# A nanobody against a Mesorhizobium DEAD/DEAH box helicase

The starting design was a nanobody that sat with its CDR2 against a largely helical patch of a DEAD/DEAH box helicase from Mesorhizobium. All structures and outcomes here were computed, and none has been tested experimentally.

Target, possibly a single domain of the protein: MVIAFAGQRWRIASVDDRSKVLEVERHRSGKIPQFDNVMSEPVHDRLSAEMRAVLEGGDIPAYLDAAAADFLGQGREAYLELGLRQTRFLPAGKDTHVLTWRGTEANAVLAFTMVSAGLECAAHEVGVTVLETTPGEAEAVLRQVAERPPDIQSISEFVENLETARFDGMVPERLLRRLWAKARGNIGKEIGAIAGGLFDQRG

Starting binder, numbered sequentially rather than by an antibody scheme: DVQLVESGGGVVQPGGSLRLSCVASGYIVSKGSSGWYRQAPGKEREKVAHILIWGFIIYADSAKGRFTISRDESKNTVYLQMNSLRPEDTAAYYCRARNALYREDYWGQGTLVTVSS

The binder's Leu52, Ile53, Trp54 and Phe56 gathered around the target's Ala117, at the end of a helix. Binder residues 56 to 58 also ran along the target helix spanning Glu137 to Val145. On the flanks, framework Lys47 formed a salt bridge with the target's Glu137, and CDR3 Leu101 leaned on the target's Phe158.

## The aliphatic side chains of CDR2

The first candidate, I53N, was predicted to bind far more loosely than the starting design, which was the template until something bettered it. The binder's Ile53 had shared a backbone hydrogen bond with the target's Ala117 and rested against Phe158. Asparagine could in principle keep that bond, yet no reliable complex emerged, suggesting that a polar amide suits the neighboring ring poorly.

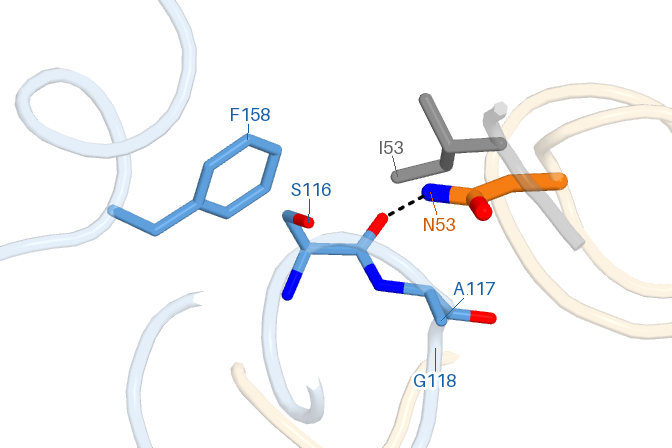
I53N beside target Ala117 and Phe158, with the old side chain gray, the new one orange and target residues blue. Dashes in these pictures mark polar contacts in a single prediction; some don't hold up in repeat predictions, and the text doesn't count them.

The candidate combining L52G and I58T was a far worse predicted binder than the template. The binder's Leu52 had covered target Ala117 and Leu119, and its Ile58 had lain on target Glu137 and Val141. Both changes remove nonpolar surface, so either could explain why the binder found no convincing position.

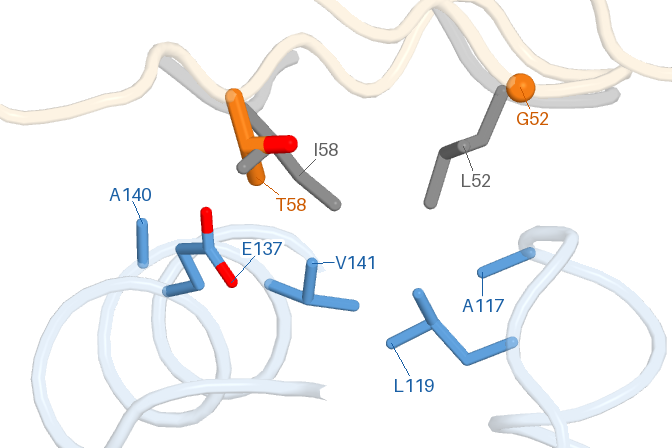
L52G and I58T with target Ala117, Leu119, Glu137 and Val141.

## The aromatic positions of CDR2

With F56P, the binder was expected to grip the target far less well. Its Phe56 had nestled among target Ala117, Gln144, Val145, Arg148 and Pro150. Proline removes the aromatic ring and constrains the backbone, and the placement became uncertain.

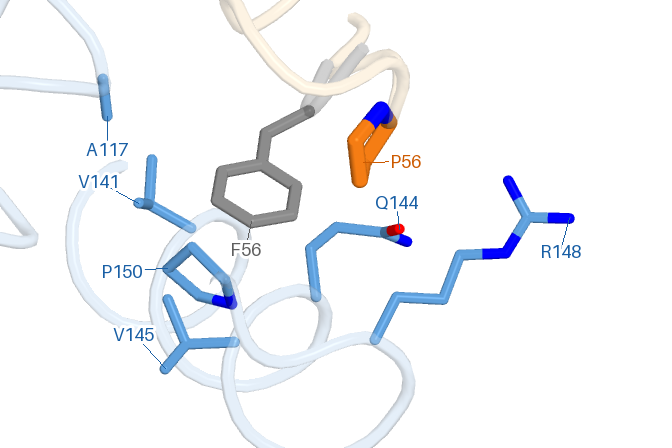
F56P among target Ala117, Gln144, Val145, Arg148 and Pro150.

As for F56G, predicted binding suffered badly, again without a dependable pose. Since flexible glycine fared like rigid proline, the missing ring was the likelier common cause.

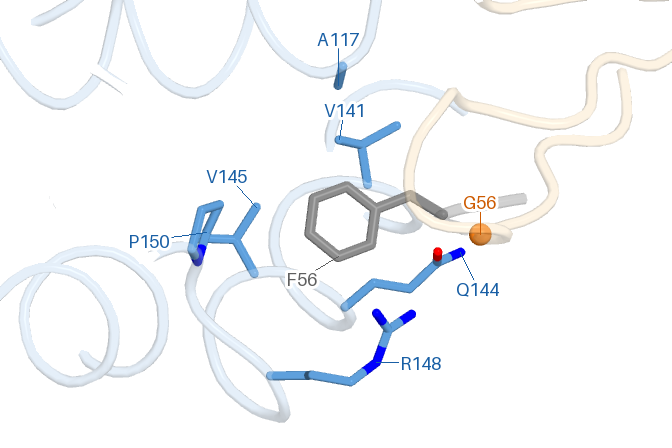
G56 replacing the binder's phenylalanine (F56G), near target Gln144, Val145 and Arg148.

With F56L and I58V together, computed binding came out far weaker than the template's. Both binder side chains stayed hydrophobic but shrank, and no clear fit against the target helix remained. Size or shape probably mattered, though the pair did not show at which position.

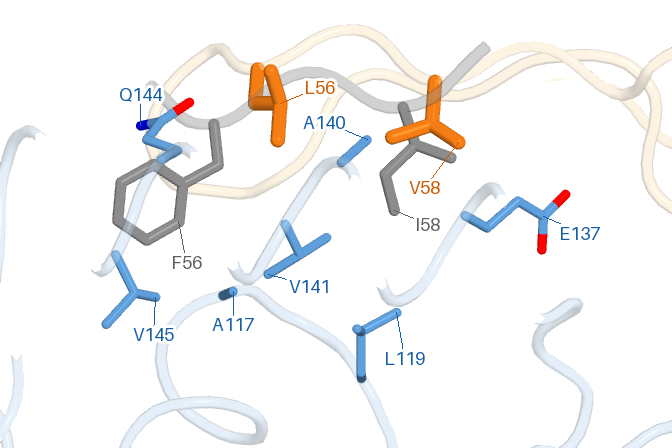
F56L and I58V along target Glu137, Val141, Gln144 and Val145.

The F56Y candidate was predicted to be tighter and became the template. Binder Tyr56 kept the packing on target Ala117, Gln144, Val145 and Arg148, gave up Pro150, and added a hydrogen bond to the Arg148 backbone. Binder Leu52 also reached target Val141. Tyrosine apparently preserved the ring's fit while offering a hydroxyl to a loop, where backbone groups are often free to pair.

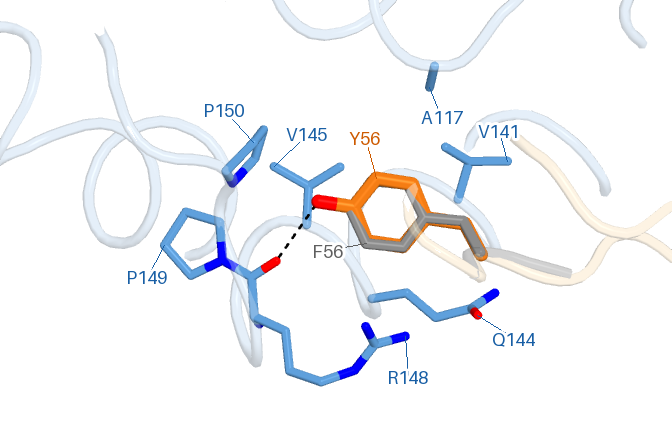
F56Y with target Ala117, Gln144, Val145, Arg148 and Pro150.

The candidate carrying W54Y and I57L was a better predicted binder than that template, and both changes were carried forward. Like tryptophan, binder Tyr54 packed against target Ser116, Ala117 and Pro150 and hydrogen-bonded to Ser116 and, through its own backbone, Arg148. It lost the Ser154 contact and the bond to the Ser116 backbone. Binder Leu57 kept the backbone bond to target Gln144, while CDR3 Arg98 gained contact with target Glu120. These contacts did not clearly explain the gain, and neither change could be credited alone.

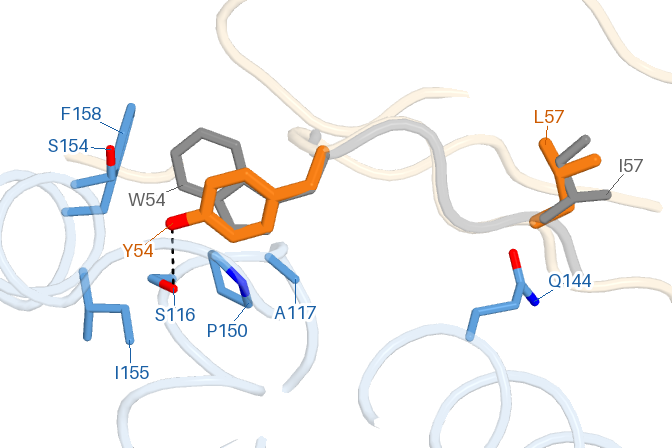
W54Y and I57L with target Ser116, Ala117, Gln144, Pro150 and Ser154.

## Along CDR2 and across to CDR3

With L57A and R98Q, the modelled grip was far worse. Binder Arg98 had formed a salt bridge with target Glu120, which neutral glutamine cannot replace, whereas binder Leu57 had bonded to target Gln144 through its backbone. The lost charge was a plausible cause, but with both changed and no trustworthy complex, alanine could not be excluded.

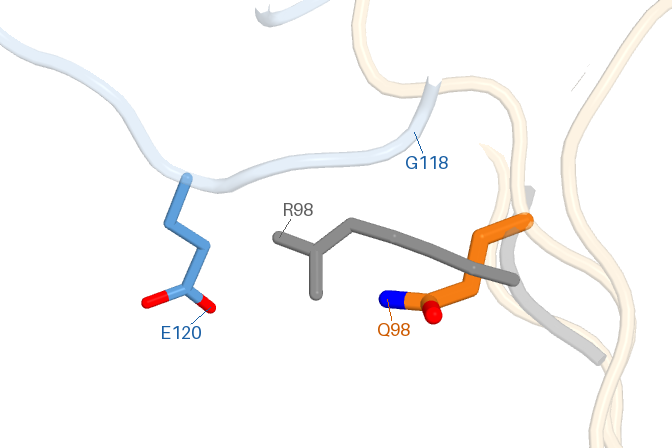
R98Q near target Gly118 and Glu120.

In the case of L52F with I58T, predicted binding fell sharply. No settled arrangement replaced the template's. Phenylalanine may have crowded the space that binder Leu52 filled among target Ala117, Leu119 and Val141. However, I58T had also accompanied L52G, and a polar threonine against Val141 could account for both losses.

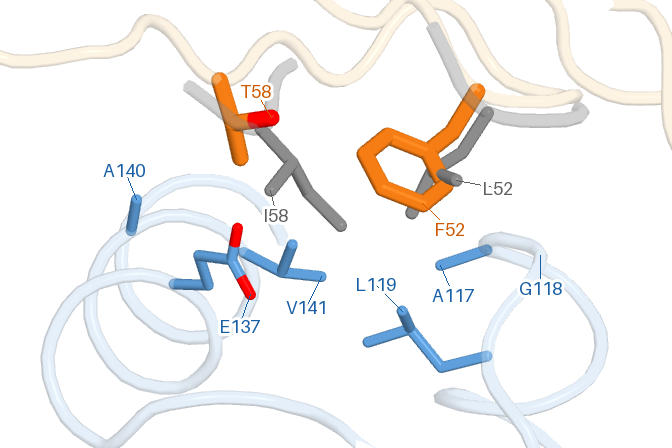
L52F and I58T beside target Ala117, Leu119, Glu137 and Val141.

With Y54S, computed binding came out far weaker than the template's, and the binder could not be placed reliably. Serine retains a hydroxyl but is probably too short to span target Ser116, Ala117 and Pro150 as the ring had.

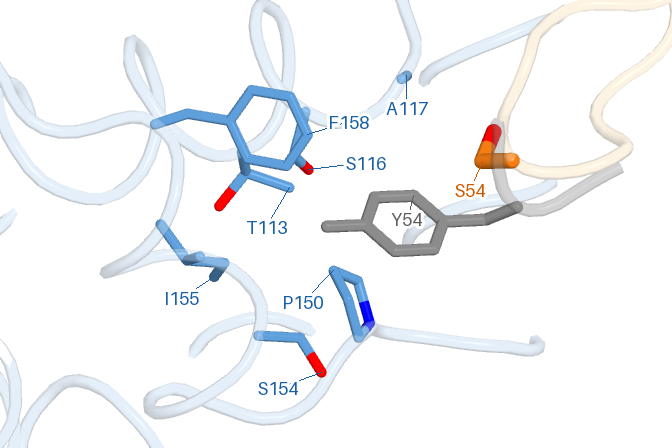
Y54S facing target Ser116, Ala117 and Pro150.

Pairing L52R with L57I gave a binder predicted to be much looser, with no well-defined pose. Isoleucine at binder position 57 had been accommodated earlier, so suspicion fell mainly on Arg52, which would bring a long, charged side chain to the target's nonpolar Ala117, Leu119 and Val141.

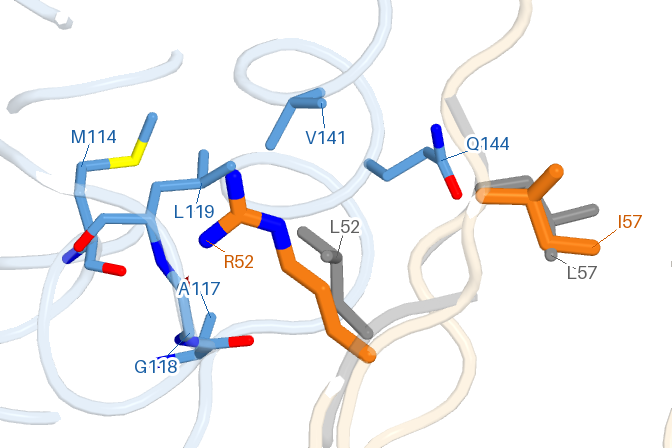
L52R and L57I laid onto the template's pose, with target Ala117, Leu119, Val141 and Gln144.

The G55D candidate was a better predicted binder and became the template. Binder residue 55 only grazed target Gln144 and Arg148, before and after, so the contacts left the gain unexplained. Aspartate might favor the loop's bound shape or attract Arg148 from a distance.

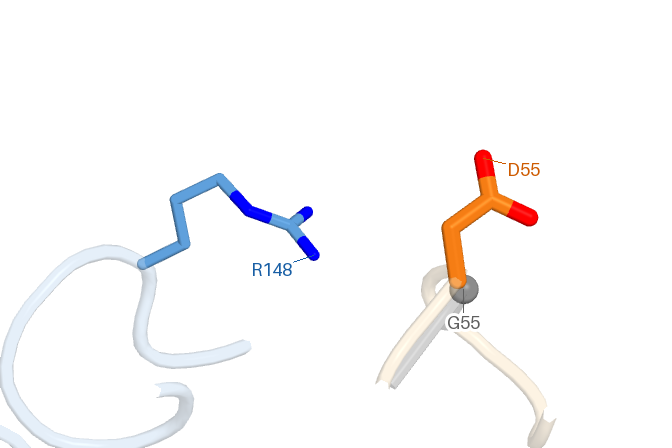
G55D near target Arg148.

With Y56S, the binder was expected to hold the target far less firmly. Its tyrosine had both packed against target Gln144 and Val145 and reached the Arg148 backbone. No credible complex formed with serine, presumably because the hydroxyl helps only when a ring carries it into place.

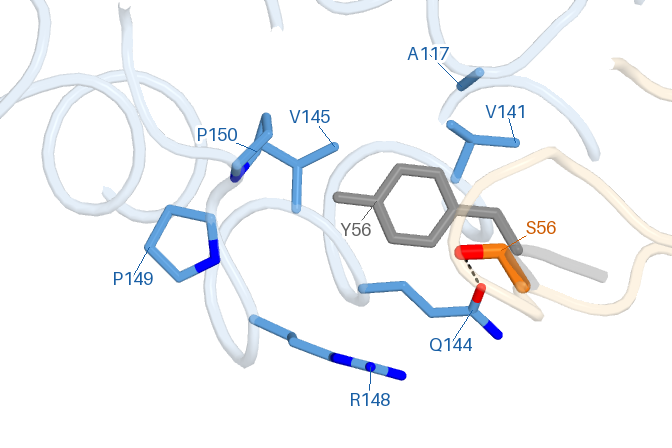
Y56S among target Ala117, Gln144, Val145 and Arg148.

## CDR1 and the neighboring CDR2 surface

As for S33V, predicted binding was essentially unaffected, and the template stayed. CDR1 Ser33 had merely brushed target Ala117 and Gly118. Valine settled against Gly118, and binder Tyr54 picked up target Ser154, but the extra contact brought no evident benefit.

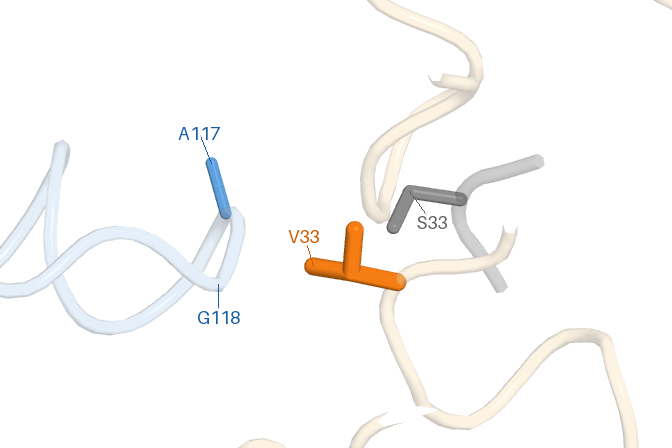
S33V next to target Ala117 and Gly118.

With L57T, computed binding came out about equal to the template's, and leucine was retained. Threonine kept the hydrogen bond to target Gln144, as one would expect of a bond made by the binder's backbone.

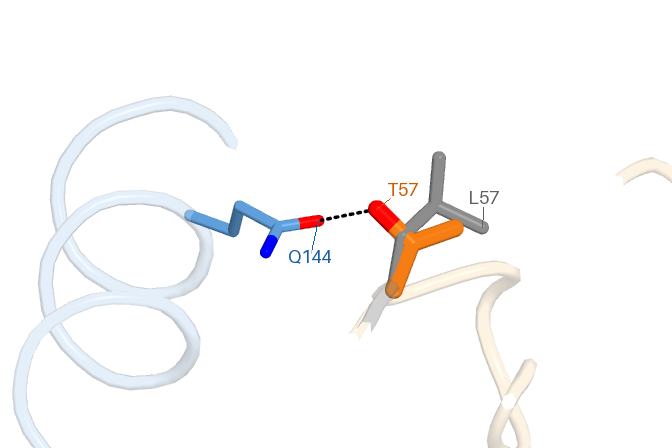
L57T beside target Gln144.

The Y56L candidate was predicted to be far looser than the template. Leucine offers neither a flat ring for the target's helix nor a hydroxyl for its Arg148 backbone, and the binder's position became doubtful. Made alone, this change suggested that hydrophobicity was not enough at position 56.

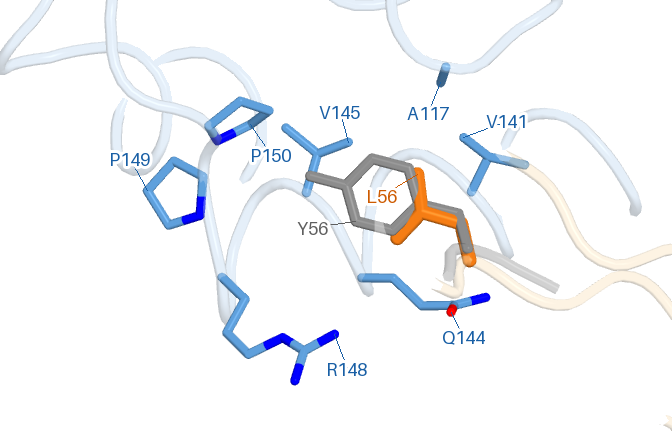
Y56L with target Ala117, Gln144, Val145 and Arg148.

Against this target, I53V was about as good a predicted binder as the template and was not adopted. Valine preserved the backbone bond to target Ala117 and the packing on Ala117 and Phe158. New contacts from binder Lys31, Ser33 and Tyr54 to target Glu157, Gly118 and Ser154, respectively, gave no net gain. Set beside I53N, this implied that nonpolar character mattered more than exact size.

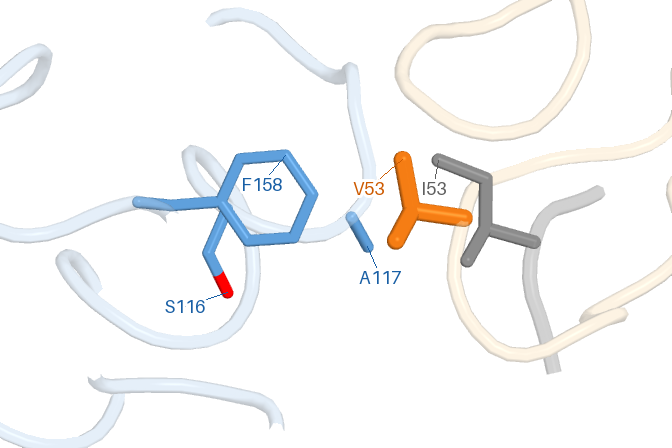
I53V against target Ser116, Ala117 and Phe158.

With S33D and Y54L, the modelled grip was worse than the template's. Binder Leu54 kept the packing and the backbone bond to target Arg148 but lost the hydrogen bond to Ser116, and binder Asp33 made no lasting contact. The binder also lost its Lys47 bond to the target's Glu132 backbone, its Ile53 contact with target Phe158 and its Arg98 salt bridge to target Glu120. Either change might have shifted the whole interface.

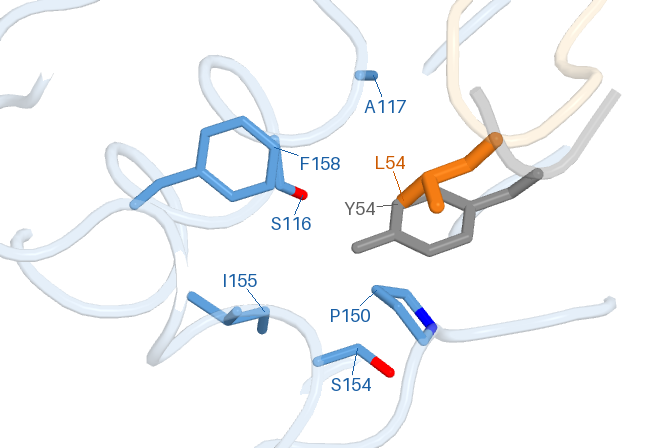
Y54L near target Ser116, Ala117 and Pro150.

## The interface as a whole

The best design was the template carrying W54Y, G55D, F56Y and I57L. Its interface was modelled with confidence, and it was predicted to bind far better than the start.

Final binder: DVQLVESGGGVVQPGGSLRLSCVASGYIVSKGSSGWYRQAPGKEREKVAHILIYDYLIYADSAKGRFTISRDESKNTVYLQMNSLRPEDTAAYYCRARNALYREDYWGQGTLVTVSS

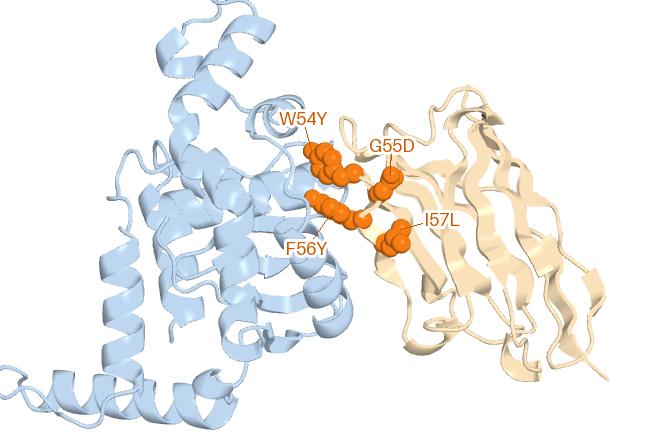
The whole final complex, target pale blue and binder pale orange, with side chains that differ from the start as orange spheres.

The predictions favored a binder whose CDR2 wraps the target's Ala117 in nonpolar side chains. Binder position 56 wanted an aromatic ring, best of all a tyrosine reaching the target's Arg148 backbone. Position 54 suited a large ring able to hydrogen-bond to target Ser116, position 53 took isoleucine or valine, and position 55 preferred aspartate to glycine. Binder Leu52 and Ile58 seemed best left alone, although they were only ever changed alongside another residue.

Around that core, the favored design paired its Lys47 with target Glu137 and its Arg98 and Arg103 with target Glu120, while its Ala100 and Leu101 covered target Phe158. Binder positions 33 and 57 allowed some latitude, accepting valine and threonine respectively. The predictions argued against losing the ring at 56, putting a small residue at 54 or a polar one at 53 and, less certainly, disturbing the aliphatic packing at 52 and 58 or removing the charge at 98.